Amino acid replacements in a nanobody designed against a bacterial acyl carrier protein

Target, a bacterial acyl carrier protein: MTTTEKVCELILELKKKNISPADLKPEALLVDDLNLDSLDFTELMVLAEDAFAIQIPLEDTESLKTIGDAVEYFDKRLAG

Starting nanobody, numbered sequentially along the chain: EVQLVESGGGLVQAGGSLRLSCVASGIGAHSYFRAWYRQPPGNERDWVATILGRKLYYADSVKGRFTVSRDNAKNTLYLQMNSLEPEDTATYYCWDFENNIWGQGTLVTVSS

Structure prediction before any mutation:
């Protein structure tokens, strides 16, 4: 599975009653557009750590505003 | 650059079927997240269906009548439209998540 697939599938599983695939755009804001509250965001990060087999430092999460940001971040982490 | 080109639109009677194609070309054209949208005359663009990896998602209005498939070797996304209704009349657009681009659209007209 590509990074995009993993990220988008995690978001859909987390919020499937509240968002549709139509809401998933690279520029979509995780908080403001996809309505992830602080619990949702924390859970997404935990799920992503498991899915990508990495640890995400808290300071790195501050830059993850959009779906595109997250995909780019995980691509970089997996390449390193 | 990546380009998307839709084809297969036309005039069809209600109850009929059409298959739309969306061919992606260019460097970086391979994508696992694509979608079909449609814009009815005088209305906003509406989501129709998405393929995300191997998972398929459909708008309620088309579920059971439309099927998305993909031919990775040809870099082509298909939309099989069965049991067409006049309300399905629209310009259909292909969209790619990775490159965030749209095709030019293909017009489908369903007559009663």

All structures and effects on binding were computed, and none was tested experimentally.

Design 1. The model suggested that Glu98Thr, in the binder's CDR3, hindered recognition of the target relative to the starting design. Glu98 had rested against target Thr4 and hydrogen-bonded to it, whereas Thr98 only grazed it. Threonine was probably too short to reach this partner, and the starting design was retained.

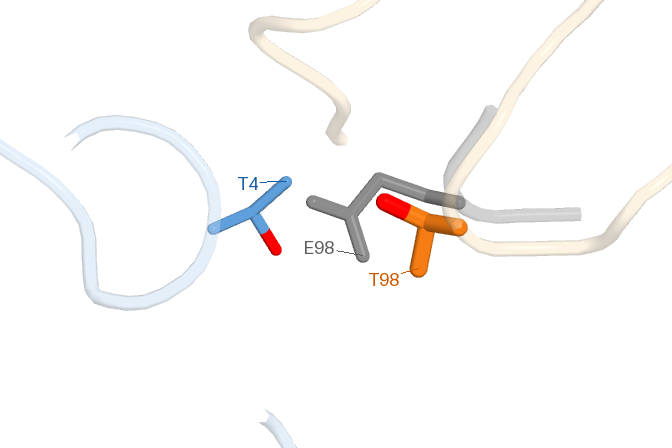
Glu98Thr beside target Thr4, with the old side chain in gray, the new one in orange and the target residue in blue. In every panel, a dashed line is a polar contact in that particular model; only those that persist from model to model count as bonds in the text.

Design 2. Carrying Tyr57Glu in CDR2, the binder formed a much weaker predicted interaction than the starting design. Tyr57 had lain against target Leu12 and Pro21, but the variant could not be placed reliably on the target. A charged carboxylate was presumably a poor substitute for an aromatic ring on this nonpolar patch.

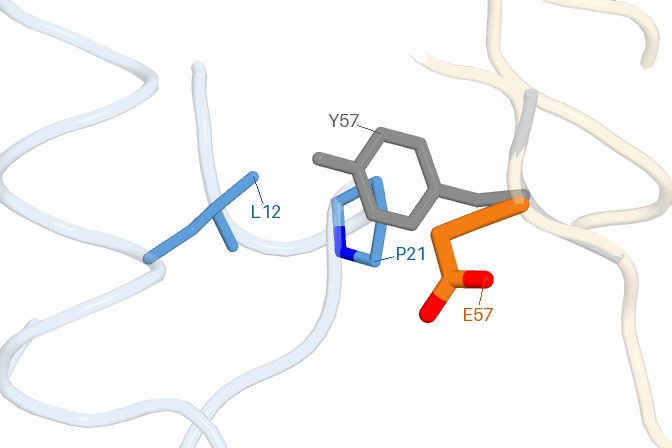
Tyr57Glu superimposed on the earlier design's pose, with target Leu12 and Pro21.

Design 3. The variant combining Leu52Thr and Tyr57Leu in CDR2 greatly underperformed the starting design in predicted binding. Leu52 had covered Glu5, Cys8 and Glu9 on a target helix, while Tyr57 met target Leu12 and Pro21. The variant's binding mode was uncertain. Both smaller side chains may have offered too little surface, although their effects could not be separated.

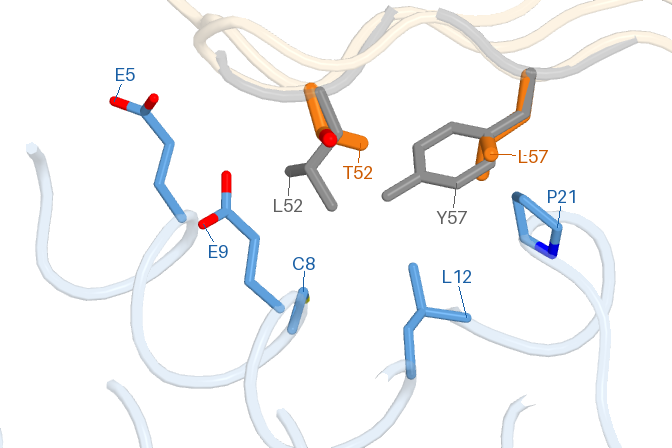
Leu52Thr and Tyr57Leu superimposed on the earlier design's pose, with target Glu5, Cys8, Glu9, Leu12 and Pro21.

Design 4. Modeling indicated that Leu52Ile in CDR2, together with Phe97Tyr in CDR3, severely impaired recognition. Leu52 had lain along the target helix, and Phe97 had nestled among target Thr4, Cys8, Leu24, Lys25, Pro26 and Ile67. No dependable complex emerged, so it was unclear whether the shifted branch point, the added hydroxyl or both were responsible.

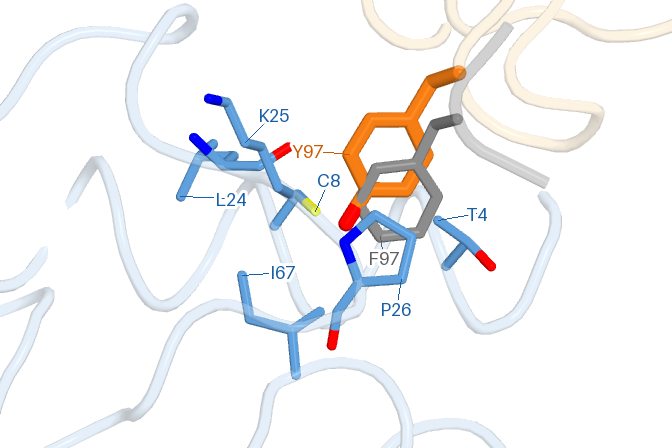
Phe97Tyr among target Thr4, Cys8, Leu24, Lys25, Pro26 and Ile67.

Design 5. With Asn100His in CDR3, the computed interaction was far weaker than that of the starting design. Asn100 had leaned on Pro26 and hydrogen-bonded to Glu27 in a target loop. The variant's contacts were unresolved, but the bulkier imidazole may have been unable to reproduce the amide's bonding geometry.

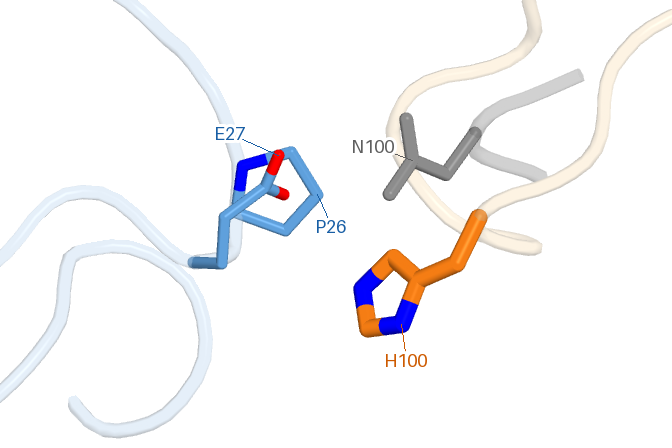
Asn100His beside target Pro26 and Glu27.

Design 6. The Phe97Met variant fell short of the starting design in modeled binding. Phe97 had occupied the site between the target's Thr4 and Cys8 and its Leu24 to Pro26 loop, whereas the variant had no well-defined placement. Methionine preserved hydrophobicity, which suggested that the ring's flat, rigid shape also mattered.

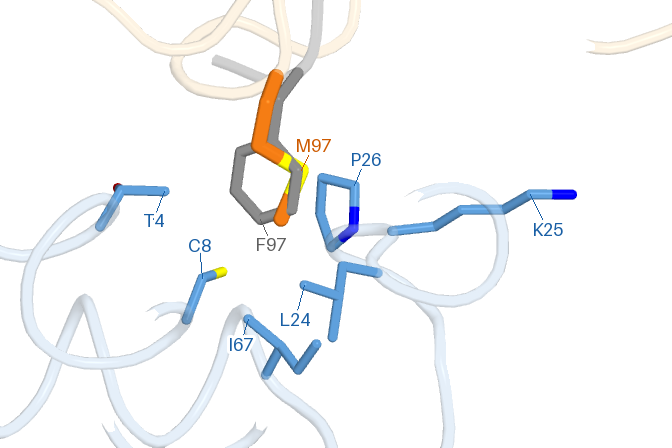
Phe97Met among target Thr4, Cys8, Leu24, Lys25, Pro26 and Ile67.

Design 7. The model suggested that Gly53Glu, in CDR2, strongly hindered recognition. Gly53 had made only glancing contact with target Glu5, and the variant could not be positioned with confidence. Repulsion from Glu5 was one possible cause, as was the loss of glycine's small size and backbone freedom.

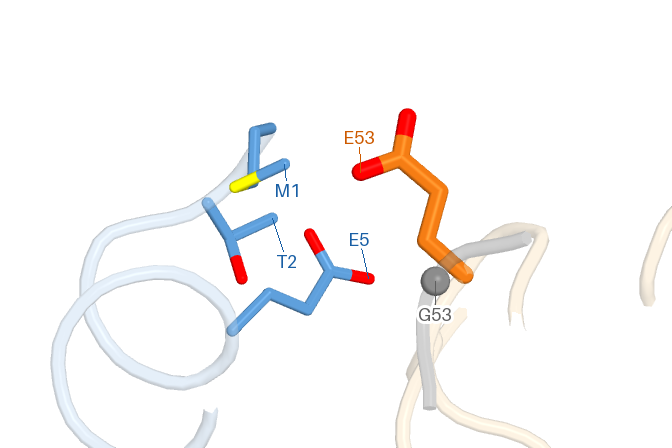
Gly53Glu near target Met1, Thr2 and Glu5.

Design 8. Carrying Arg54Gly in CDR2, the binder formed a stronger predicted interaction than the starting design. Residue 54 only brushed target Glu5 both before and after, but the backbone of neighboring binder residue Gly53 gained a hydrogen bond to Glu5. A second glycine may have let the loop adjust toward the helix. This became the best design so far, and Gly54 was carried forward.

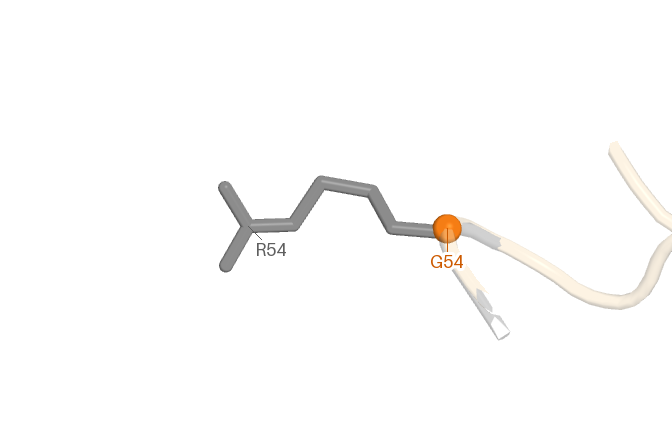
Arg54Gly, with no target residue near enough to be drawn.

Design 9. The Leu52Gly variant's computed binding fell far below that of the best design so far. Leu52 had contacted target Glu5, Cys8 and Glu9, and without its side chain no reliable arrangement was found. Glycine probably left this stretch of helix uncovered, and may also have loosened a loop already rich in glycine.

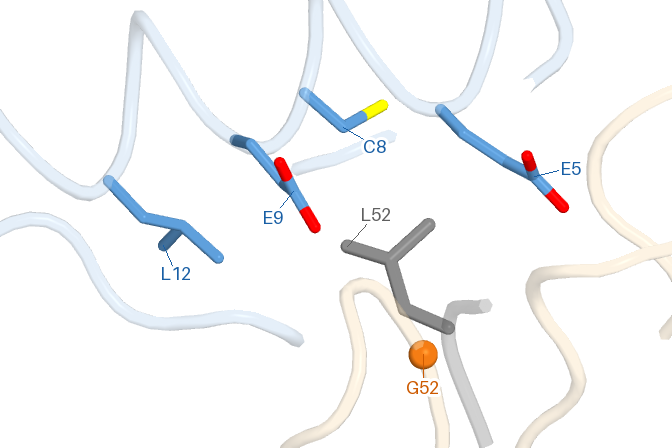
Leu52Gly beside target Glu5, Cys8, Glu9 and Leu12.

Design 10. According to the model, Tyr32His in CDR1 combined with Asn100Leu in CDR3 greatly reduced recognition. Tyr32 had rested on target Thr2 and Glu5, and Asn100 had engaged target Pro26 and Glu27. The new contacts were uncertain. A leucine side chain could not have kept the hydrogen bond to Glu27, but neither replacement was tested alone.

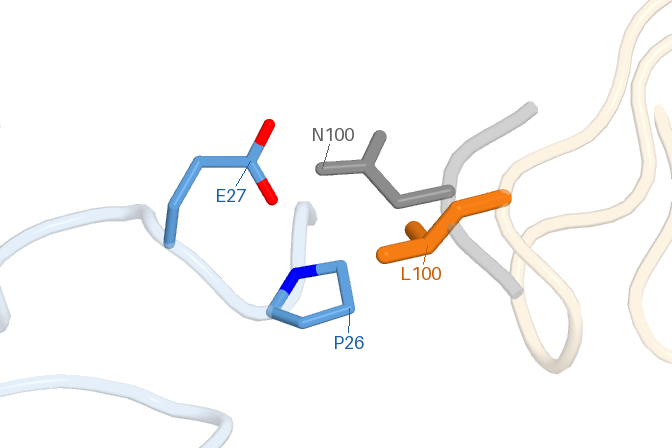
Asn100Leu beside target Pro26 and Glu27.

Design 11. With Lys55Asn in CDR2, the predicted interaction roughly matched that of the best design so far. Lys55 had formed a salt bridge with target Glu13 in the starting design, but by this stage it only skimmed Glu9 and Glu13. Asn55 hydrogen-bonded to target Glu9, perhaps merely compensating for the lost positive charge near these acidic residues. Lys55 was retained.

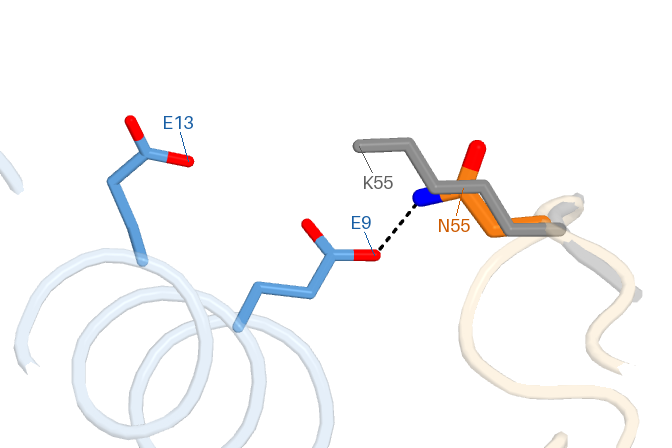
Lys55Asn near target Glu9 and Glu13.

Design 12. The Phe97Leu variant greatly underperformed the best design so far in modeled binding. Leu97 still met target Thr4, Leu24, Lys25 and Pro26, but no longer reached Cys8 or Ile67, suggesting that it filled the site incompletely. Elsewhere in the binder, Glu98 gained a hydrogen bond to target Thr2, while Asn100 lost its bond to target Glu27.

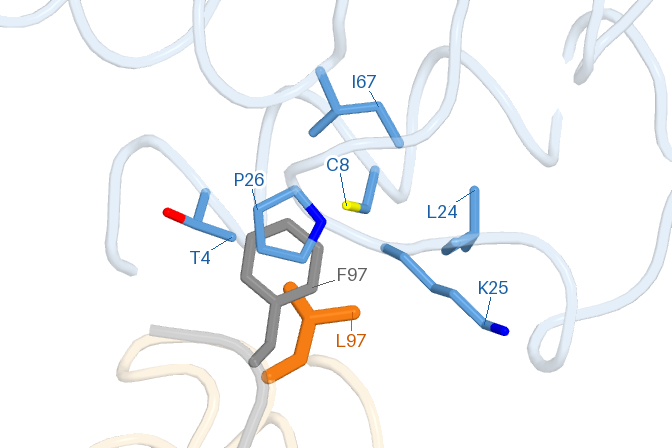
Phe97Leu among target Thr4, Cys8, Leu24, Lys25, Pro26 and Ile67.

Design 13. Modeling suggested that Gly53Met sharply hindered recognition. The Gly53 backbone had hydrogen-bonded to target Glu5, whereas the variant's position on the target was uncertain. Because neutral methionine, like acidic glutamate, was poorly tolerated, crowding or restricted backbone geometry seemed a likelier explanation than charge alone.

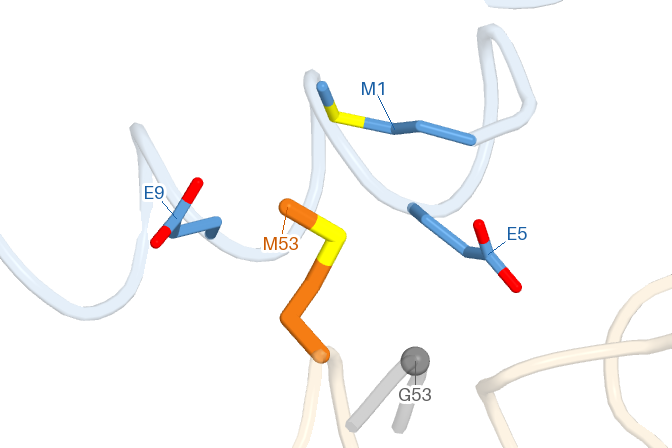
Gly53Met near target Met1, Glu5 and Glu9.

Design 14. Carrying Phe97Leu and Glu98Leu, the binder was predicted to interact far more weakly than the best design so far. These CDR3 replacements removed both the ring that reached target Cys8 and Ile67 and the carboxylate that bonded to target Thr4, and no trustworthy complex was obtained. Phe97Leu had been very damaging alone, so any further cost of Glu98Leu remained unknown.

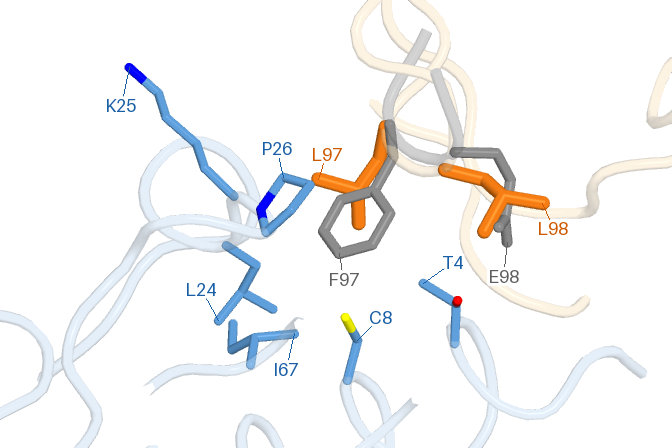
Phe97Leu and Glu98Leu with target Thr4, Cys8, Leu24, Lys25, Pro26 and Ile67.

Design 15. The Tyr32Thr variant outperformed the best design so far in predicted binding. Tyr32 had lain against target Thr2 and Glu5. Thr32 gave up the Thr2 contact but stayed against Glu5 and hydrogen-bonded to it, while the binder's Gly53 backbone lost its own bond to that residue. The short side chain probably held its hydroxyl at a better distance from the carboxylate. Thr32 was carried forward with Gly54.

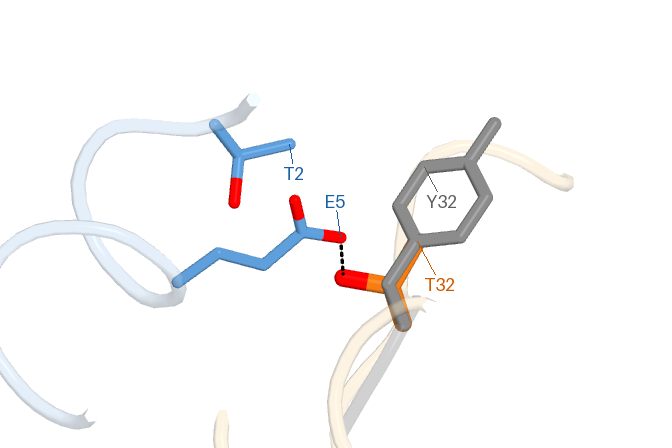
Tyr32Thr beside target Thr2 and Glu5.

Design 16. The model indicated that Phe97Tyr, now made alone, severely hindered recognition. Tyr97 kept most of the ring's contacts and hydrogen-bonded to the backbone of target Leu24, but lost target Ile67. The backbones of binder Thr32 and Phe33 gained hydrogen bonds to target Glu5, and Phe33 traded its contact with target Leu24 for one with Glu5. Thr32 no longer sat closely against Glu5, nor binder Trp95 against target Lys25. Accommodating the hydroxyl apparently disturbed the fit more than the new bonds could repay.

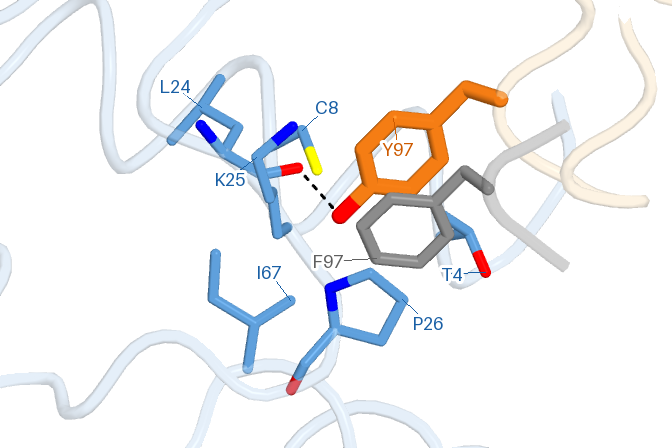
Phe97Tyr among target Thr4, Cys8, Leu24, Lys25, Pro26 and Ile67.

Design 17. With Tyr57Gln, the computed interaction was much weaker than that of the best design so far. Gln57 retained the contact with target Pro21 but lost that with Leu12. Together with the glutamate result, this suggested that the patch needed a broad, largely nonpolar side chain, and that avoiding charge was not enough.

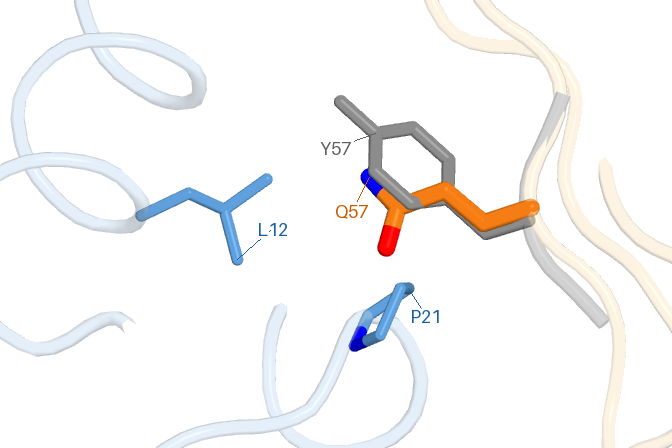
Tyr57Gln beside target Leu12 and Pro21.

Design 18. The Asn100Glu variant's predicted binding trailed far behind that of the best design so far. Glu100 remained against target Pro26, but the hydrogen bond to target Glu27 gave way to a close approach of two negative charges. Both the loss of the amide donor and the resulting repulsion probably contributed.

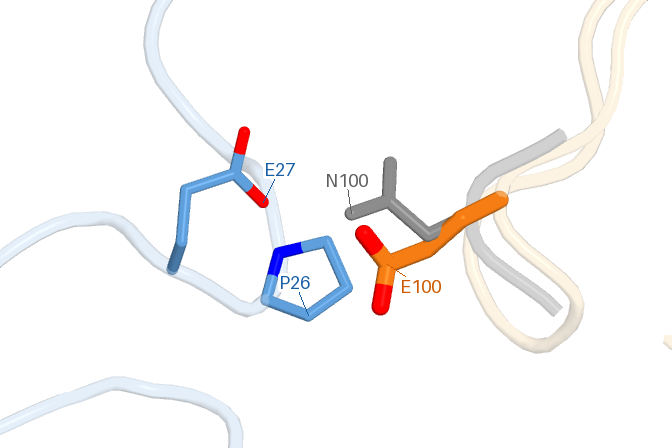
Asn100Glu beside target Pro26 and Glu27.

Design 19. The model suggested that His30Pro in CDR1, together with Glu98Asp in CDR3, enhanced recognition relative to the best design so far. Residue 30 made no persistent target contact in either form, and Asp98, like Glu98, rested against target Thr4 and hydrogen-bonded to it. The contacts therefore did not explain the gain. A stiffer CDR1 or a less mobile acidic side chain might have helped, but neither replacement was isolated. Both were kept.

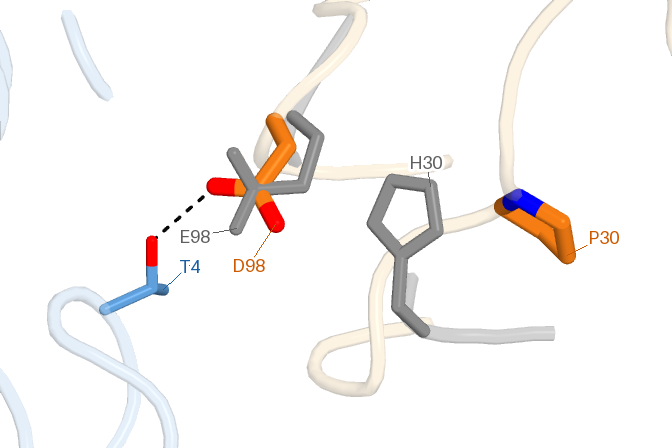
Glu98Asp and His30Pro, with target Thr4.

Design 19 was the best overall. It carried His30Pro, Tyr32Thr, Arg54Gly and Glu98Asp, had a confidently modeled interface, and far surpassed the starting design in predicted binding.

Final nanobody: EVQLVESGGGLVQAGGSLRLSCVASGIGAPSTFRAWYRQPPGNERDWVATILGGKLYYADSVKGRFTVSRDNAKNTLYLQMNSLEPEDTATYYCWDFDNNIWGQGTLVTVSS

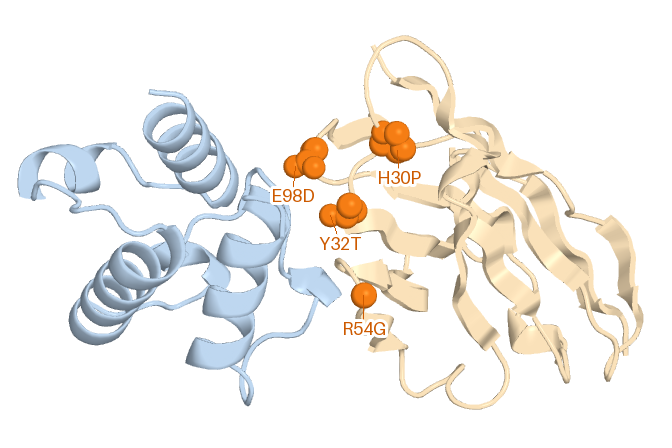
The final complex, with the target in pale blue, the binder in pale orange and the side chains that differ from the start as orange spheres.

Taken together, the predictions favored closely fitted hydrophobic side chains at the core of the interface: phenylalanine at binder position 97, reaching target Cys8 and Ile67; leucine at 52, along target Glu5, Cys8 and Glu9; and tyrosine at 57, against target Pro21. Tyr57 also met Leu12 in earlier designs, though not in the final one. Binder Phe33, Trp47, Thr50 and Trp95 completed the contact surface but were never varied.

Around this core, the predictions favored compact hydrogen-bonding residues, with binder Thr32 facing target Glu5, Asn100 facing Glu27, and Asp98 facing Thr4, a role that glutamate also filled. They preferred glycine at binder positions 53 and 54 and accepted either lysine or asparagine at 55. They disfavored glutamate or methionine at 53, glutamate or glutamine at 57, threonine at 98, histidine or glutamate at 100, and every tested substitute for Phe97, even one that added hydrogen bonds.